# Redesigning a nanobody against a winged helix-turn-helix domain

The target was a winged helix-turn-helix domain-containing protein from Eubacteriales. The binding site centered on the helix near its N-terminus, flanked by lysine-rich stretches from later in the chain.

Target sequence: MLNNNDYIILSSVRDKDNNLGLCKARGMTIDSLVDKSKLSTSTVRRSIKKLLDREFIDYGVRQINKNTFYVTEKGLMELKSVSKIIKIKGDNL

Starting nanobody: QVQLQESGGGLVQAGGSLRLSCAASGSISSSDSMGWYRQAPGKQREFVAISGSTQIIYAGSVKGRFTISRDNAKNTVYLQMNSLEPEDTAVYYCNVNKNGVSYWGQGTQVTVSA

In silico complex, binder last:
């Protein structure tokens, strides 16, 4: 079960202002998450493990020898940031 | 050991407001996190608002309408709920995380009629 810190960190992975953490190509590093969440590095690392195990985040493109993370669609649903998405396949309108 | 008691729930018309309170027994420090969760009939529990030591986060569905606040001297967390909608109908639970342990209240019913 996610605790309050896990939700704080999941919310912090999504950084709309800097266009980070929203897709694989623009992931957030642990250092950036520590800075944004103001939680300890050990707390951030523990939450990242839980969030990966639950598939709420996934690995993004590495940033010069550093792992990055982005919020998956499942993670966005956990944050209630998206409602049910209805996609019409083959209709690129 | 922390015991939590919610109050302030009730029946309100859509567009109305309610203020929930949750009093904690014992001392709650600024480093403890406090939050609100809710569960509607037939749905999974979801977070609503969380006040950490330096951050406040909201579920996207309530951002801009709900405000969490805390009074550490009174060991109390509040949830001001404005512009209520029928989909906000749920049992609201107070939560405190202290020293790695999670404590839950009994819940208070909020019902929003059309």
């Amino acid at each position: 079960m996610l605790n309050n810190n896990d939700y704080i960190i999941l919310s912090s992975v999504r950084d709309k202002d800097n266009n980070l953490g929203l897709c694989k190509a623009r992931g957030m590093t642990i250092d950036s998450l520590v800075d944004k969440s103001k939680l300890s590095t050990s707390t951030v690392r523990r939450s990242i493990k839980k969030l990966l195990d639950r598939e709420f985040i996934d690995y993004g493109v590495r940033q010069i020898n550093k792992n990055t993370f982005y919020v998956t669609e499942k993670g966005l649903m956990e944050l209630k940031s998206v409602s049910k998405i209805i996609k019409i396949k083959g209709d690129n309108l | 050991q922390v015991q939590l008691q919610e109050s302030g729930g009730g029946l309100v018309q859509a567009g109305g407001s309610l203020r929930l309170s949750c009093a904690a027994s014992g001392s709650i420090s600024s480093s403890d996190s406090m939050g609100w969760y809710r569960q509607a009939p037939g749905k999974q529990r979801e977070f609503v608002a969380i006040s950490g030591s330096t951050q406040i986060i909201y579920a996207g569905s309530v951002k801009g309408r709900f405000t969490i606040s805390r009074d550490n001297a009174k060991n109390t967390v509040y949830l001001q709920m404005n512009s209520l909608e029928p989909e906000d109908t749920a049992v609201y639970y107070c939560n405190v995380n202290k020293n790695g342990v999670s404590y839950w209240g009994q819940g208070t019913q909020v019902t929003v009629s059309a």

Numbering runs sequentially along each chain and follows no antibody scheme. Every structure and binding effect described here was computed, not measured.

At the start, the nanobody's Ser33, Tyr37, Asn95 and Asn97 hydrogen-bonded to target Asn4, while its Phe47, Ile50 and Ile57 gathered around target Tyr7. Each trial was compared with the parent sequence, meaning the best design up to that point.

## Trial 1: I57K and N97D

Ile57 in the nanobody's CDR2 rested against target Tyr7, Ile8 and Ser11, and Asn97 in CDR3 hydrogen-bonded to target Asn4. The pair was strongly disfavored by the calculation, and no reliable complex emerged. Burying a lysine against a largely nonpolar patch is a plausible cause, though the aspartate may have contributed.

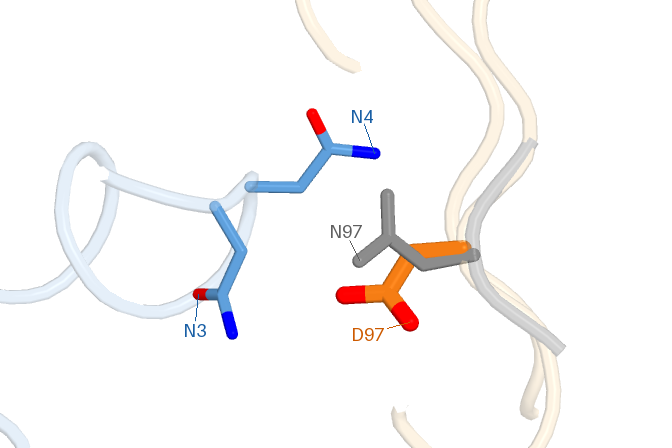
N97D overlaid on the parent's pose near target Asn3 and Asn4, with the old side chain gray, the new one orange and target residues blue. These views use one predicted model apiece and draw its polar contacts as dashes; a bond that most other predictions lack is treated as absent in the text.

## Trial 2: Q55T and A59F

In CDR2, Gln55 hydrogen-bonded to the backbone of target Lys36, and Ala59 touched target Lys80. The calculation disfavored these substitutions. The nanobody shifted, with Phe59 meeting target Ser81 and Val82 and Thr55 only grazing Ile8 and Lys87. The new contacts apparently did not repay the loss of the Lys36 bond and of a salt bridge between nanobody Glu46 and target Lys80.

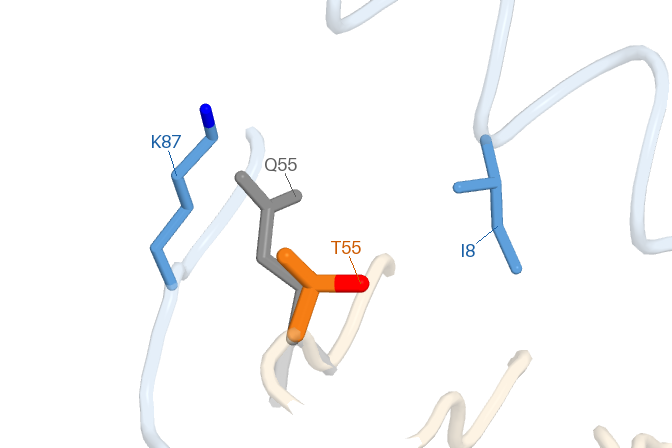
Q55T near target Ile8 and Lys87, with the old binder overlaid on the new pose.

## Trial 3: I57L and A59L

Ile57 lay on target Tyr7, Ile8 and Ser11, with Ala59 against target Lys80. This combination was favored by the calculation and became the parent sequence.

The pose moved, giving up the Glu46 salt bridge here too. Leu57 kept the isoleucine's partners and added target Val82 and Lys84, while Leu59 just brushed Ser81. Leucine branches farther from the backbone than isoleucine, which may have helped it span the helix and the neighboring strand. In this pose, CDR2 paired with that strand through backbone hydrogen bonds.

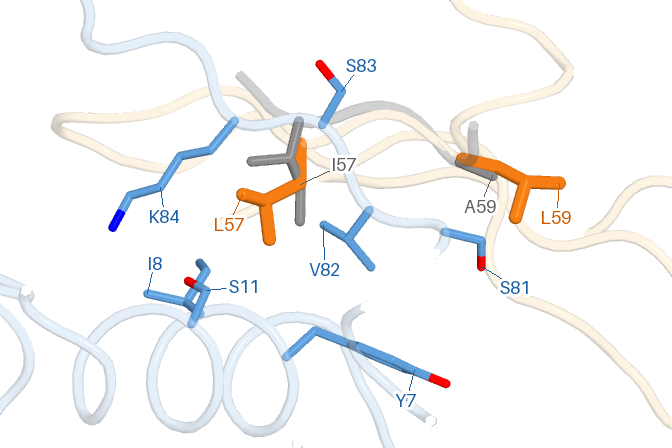
I57L and A59L among target Tyr7, Ile8, Ser11 and Ser81 to Lys84, with the old binder overlaid on the new pose.

## Trial 4: G35N and T54Y

Gly35 in CDR1 lay at the edge of target Asn4. Thr54 in CDR2 touched target Lys38 and shared a backbone hydrogen bond with Lys87. The calculation strongly disfavored the variant and could not place it with confidence. Both substitutions added bulk, so crowding at either site is possible.

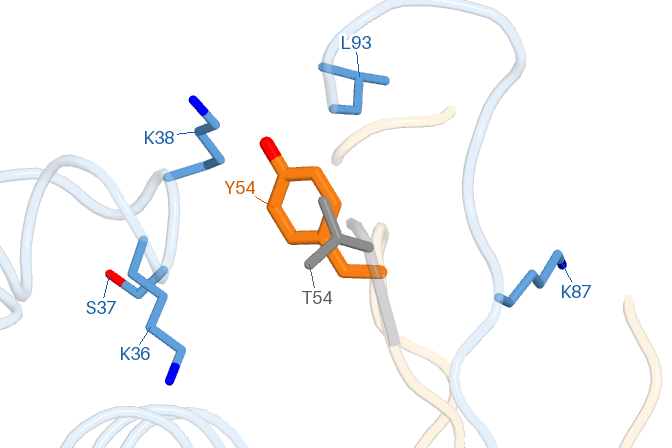
T54Y with target Lys36, Ser37, Lys38, Lys87 and Leu93.

## Trial 5: Q55L and Y58S

Gln55 now leaned on target Lys84, while Tyr58 paired with the backbone of target Ser83 and covered Ile85. These substitutions were heavily disfavored, leaving the binding mode uncertain. Serine can make the same backbone bond, but it probably could not replace an aromatic ring over the isoleucine. The leucine's share of the loss is unknown.

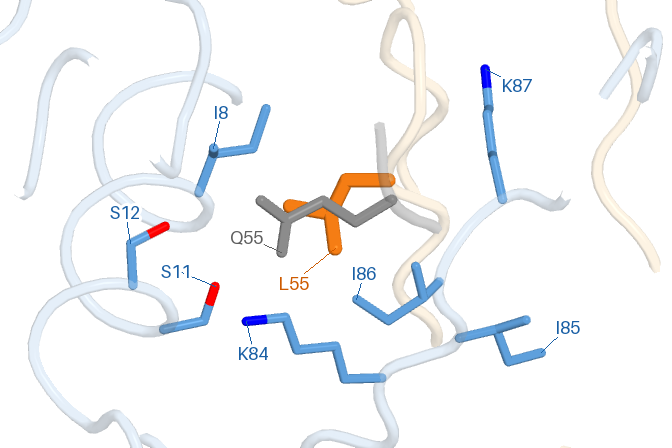
Q55L overlaid on the parent's pose near target Ile8, Ser11, Ser12 and Lys84 to Lys87.

## Trial 6: T54M and N97L

Thr54 contacted target Lys38 and the Lys87 backbone, and Asn97 sat against target Asn5. The calculation disfavored the pair by a wide margin. Met54 preserved the threonine's contacts and Leu97 spread across target Asn3, Asn4 and Asn5, but nanobody Ser33 lost hydrogen bonds to Asn4 and Asn5. A nonpolar side chain may have disturbed this cluster of amides, which need polar partners when buried.

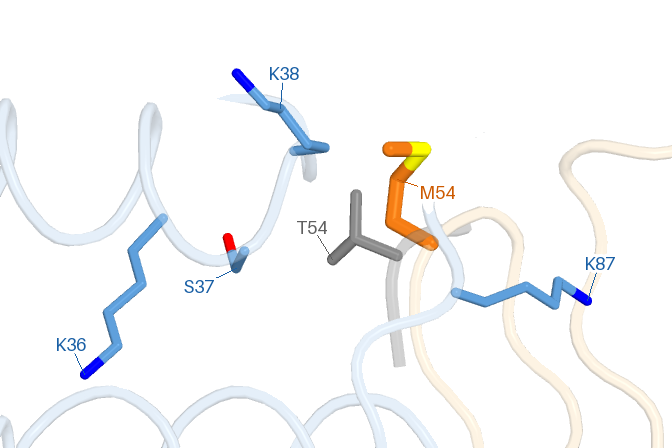
T54M beside target Lys36, Ser37, Lys38 and Lys87.

## Trial 7: L59A and N97D

Leu59 skimmed target Ser81, and Asn97 touched target Asn5. Restoring the alanine alongside an aspartate was disfavored by the calculation. Asp97 accepted hydrogen bonds from the backbone of target Asn4 and Asn5, and Ala59 still grazed Ser81. Elsewhere, nanobody Leu57 left target Ser11 and nanobody Arg70 left target Leu93. Those losses, or the cost of stripping water from a carboxylate, may have outweighed the new bonds.

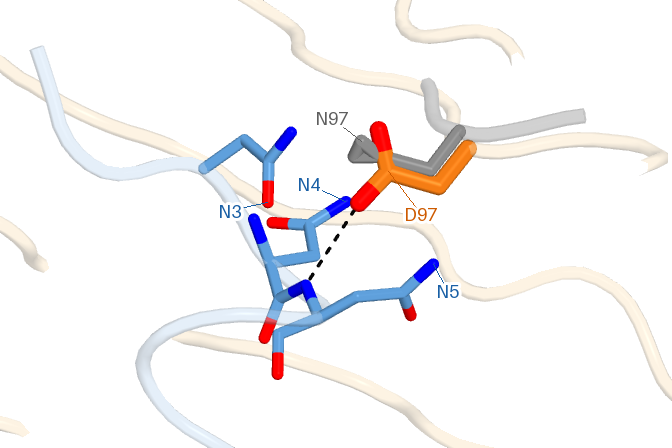
N97D beside target Asn3, Asn4 and Asn5.

## Trial 8: T54S and I56A

Thr54 lay by target Lys38 and Lys87. Nearby, Ile56 paired with the backbone of target Ile85 and pressed its side chain against Lys87 and Leu93. Shrinking both was strongly disfavored. Ser54 retained its contacts, whereas Ala56 kept only the backbone bond, and nanobody Tyr37 lost its packing against target Asn3 and Tyr7. This suggests that strand pairing needs side-chain bulk to support it.

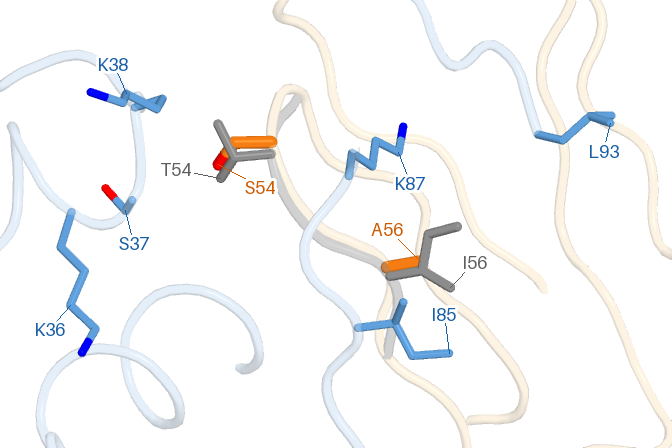
T54S and I56A with target Lys36 to Lys38, Ile85, Lys87 and Leu93.

## Trial 9: S33R and Y58K

Ser33 in CDR1 hydrogen-bonded to target Asn4 and Asn5, and Tyr58 lay along target Ser83 and Ile85. The calculation strongly disfavored this variant, which had no dependable pose. It exchanged a compact polar residue and an aromatic ring for long, positively charged side chains, probably a poor match for a lysine-rich target.

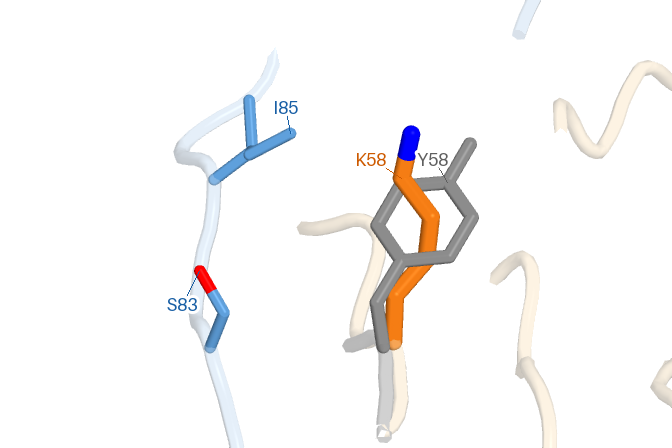
Y58K overlaid on the parent's pose beside target Ser83 and Ile85.

## Trial 10: Q55Y and S102T

Gln55 touched target Lys84, and Ser102 in CDR3 touched target Asn3. Together the substitutions were sharply disfavored by the calculation. Tyr55 reached target Lys36, Lys84 and Ile86, but Thr102 hardly met Asn3, and nanobody Tyr37 lost its packing against Asn3 and Tyr7. A broader contact in CDR2 seems not to have compensated for a looser fit at the helix.

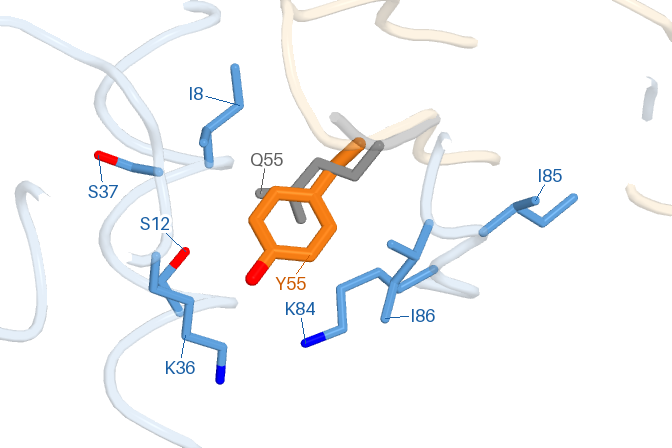
Q55Y among target Ile8, Ser12, Lys36, Ser37 and Lys84 to Ile86.

## Trial 11: L59I and S102G

Leu59 made glancing contact with target Ser81, while Ser102 rested on target Asn3. The calculation disfavored the result. Ile59 behaved much like the leucine, but Gly102 had no consistent partner. Nanobody Tyr37 again lost packing, and Asn95 lost a backbone bond to target Asn4. The serine may help seat this end of the interface, although it was not changed alone.

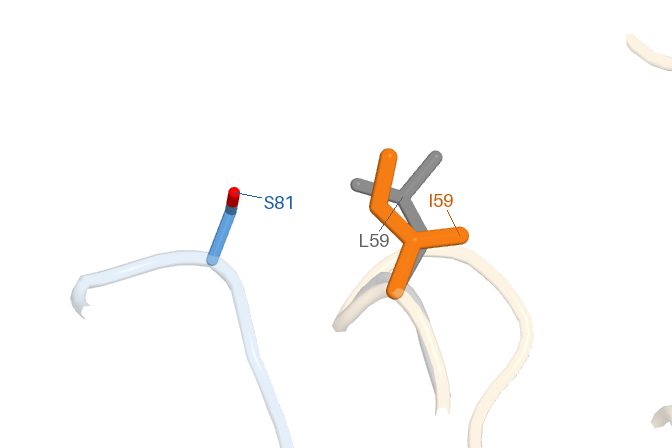
L59I next to target Ser81.

## Trial 12: S33R and G35R

Both CDR1 residues faced target Asn4: Ser33 bonded to it and to Asn5, while Gly35 made only faint contact. The double arginine was heavily disfavored, and its placement was unresolved. There was probably too little room for such large side chains where the nanobody closed around Asn4.

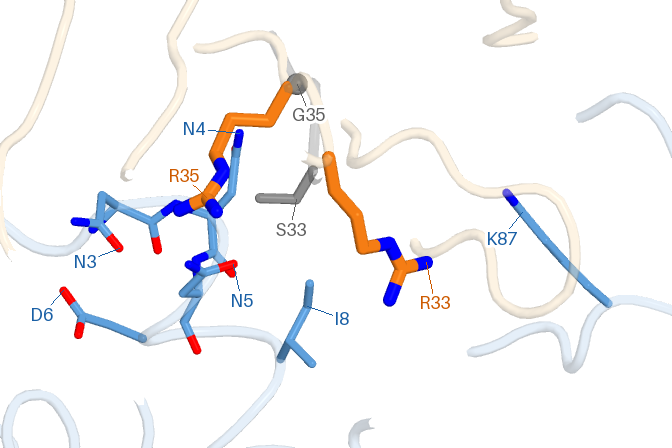
S33R and G35R overlaid on the parent's pose near target Asn3 to Asp6, Ile8 and Lys87.

## Trial 13: T54R and Q55G

Thr54 met target Lys38 and Lys87, and Gln55 met target Lys84. The calculation strongly disfavored these substitutions and gave no trustworthy complex. Arginine may have been repelled by the lysines, while glycine removed a side-chain contact and could have loosened the loop.

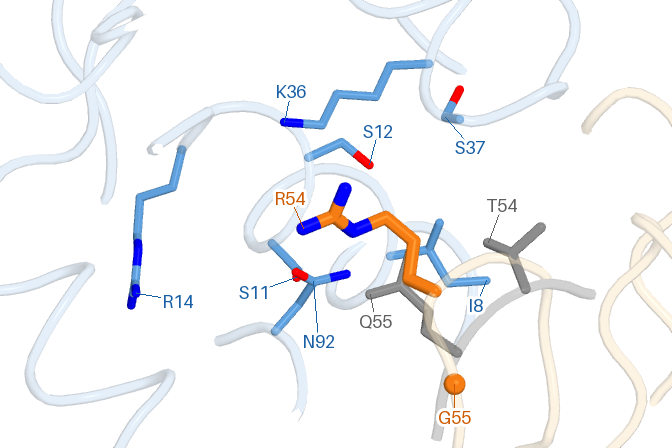
T54R and Q55G with target Ile8, Ser11, Ser12, Arg14, Lys36, Ser37 and Asn92.

## Trial 14: G52P and S102T

Gly52 in CDR2 used its backbone to hydrogen-bond to target Lys87, and Ser102 contacted target Asn3. This pair was also strongly disfavored, with no clear binding mode. Proline may have forced the loop out of a shape that glycine allowed. However, S102T had already appeared in a strongly disfavored variant, so proline cannot take all the blame.

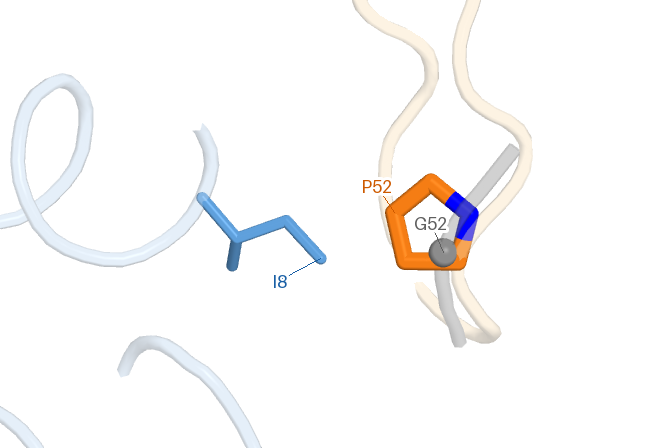
G52P near target Ile8.

## Trial 15: Q55E and I56W

Gln55 lay against target Lys84, and Ile56 touched target Lys87 and Leu93 while pairing with the Ile85 backbone. The calculation favored these substitutions, and the variant became the parent sequence.

Trp56 kept the backbone pairing, lay across target Ile85, Lys87 and Asp91, and hydrogen-bonded to the Leu93 backbone. Its indole offers both a broad nonpolar face and an NH donor, which plausibly suited this patch. Glu55 touched target Ile8 and Lys84, where its negative charge may have helped, although no salt bridge was modelled. In CDR3, Asn97 and Ser102 gained hydrogen bonds to target Asn4 and Asn3, respectively, while Leu57 in CDR2 lost touch with target Ser11. Neither substitution can be credited alone.

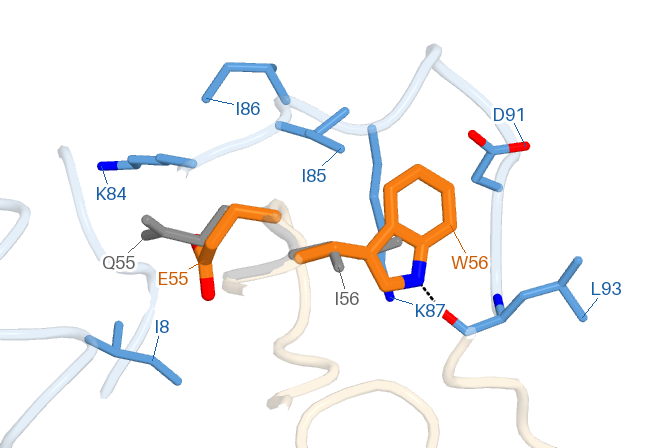
I56W and Q55E with target Ile8, Lys84 to Lys87, Asp91 and Leu93.

## Trial 16: G35H and G100A

Gly35 sat just beside target Asn4, and the backbone of Gly100 in CDR3 hydrogen-bonded to target Arg46. The calculation strongly disfavored the pair and settled on no convincing pose. Asparagine, arginine and histidine at position 35 had now all accompanied this result, pointing to a shortage of space. Alanine may also have strained CDR3.

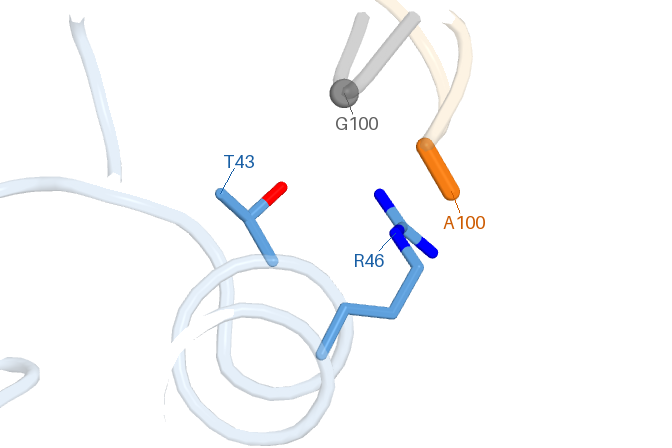
G100A overlaid on the parent's pose near target Thr43 and Arg46.

## Trial 17: S51D and L57D

Ser51 in CDR2 hydrogen-bonded to target Lys87 and the Leu93 backbone, while Leu57 nestled among target Tyr7, Ile8, Val82 and Lys84. The aspartates were heavily disfavored, and no credible complex was found. As with lysine earlier, a charge at position 57 probably suited the nonpolar patch poorly. Asp51 would also lack serine's hydrogen-bond donor.

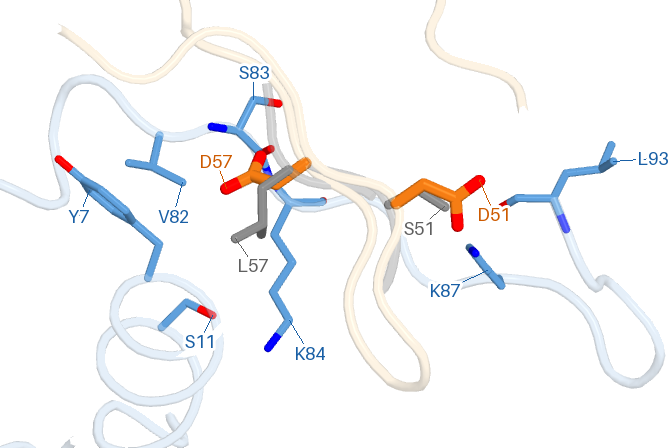
L57D and S51D overlaid on the parent's pose near target Tyr7, Ser11, Val82 to Lys84, Lys87 and Leu93.

## The final design

The best design came from trial 15 and carried Q55E, I56W, I57L and A59L, all in CDR2. The calculation strongly favored it over the starting nanobody and modelled its interface with confidence.

Final sequence: QVQLQESGGGLVQAGGSLRLSCAASGSISSSDSMGWYRQAPGKQREFVAISGSTEWLYLGSVKGRFTISRDNAKNTVYLQMNSLEPEDTAVYYCNVNKNGVSYWGQGTQVTVSA

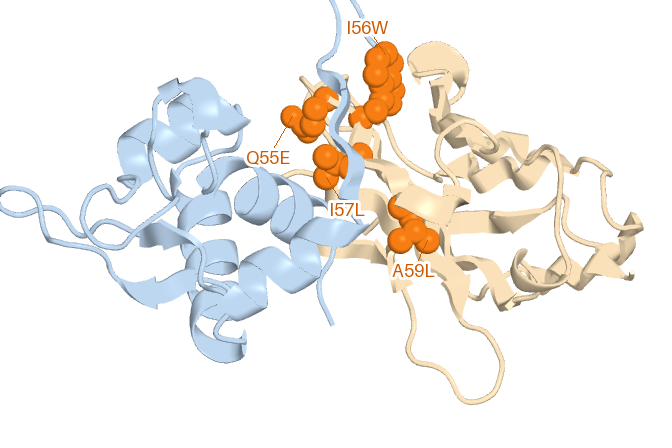
The final complex, with the target pale blue, the binder pale orange and side chains that differ from the start as orange spheres.

## What this target wants from a binder

Around target Asn3, Asn4 and Asn5, the predictions favor neutral hydrogen-bonding side chains: the nanobody's Ser33, Tyr37, Asn95, Asn97 and Ser102, with glycine leaving room at position 35. Target Tyr7, Ile8 and Val82 call for nonpolar cover, supplied by Phe47, Ile50 and Leu57.

Along target Ser83 to Lys87, they favor CDR2 backbone pairing supported by large aromatics, Trp56 and Tyr58. Glu55 fits beside target Lys84, and the compact Ser51, Gly52 and Thr54 hold target Lys87. Leu59 belongs to the favored combination, though its sparse contacts do not explain why.

The predictions argue against charge at position 57, bulk at 33 or 35, smaller side chains at 56 or 58, and added positive charge near the target's lysines. They also caution against gaining local contacts at the expense of the network around target Asn4. Because substitutions always came in pairs, each preference for a single position remains an inference.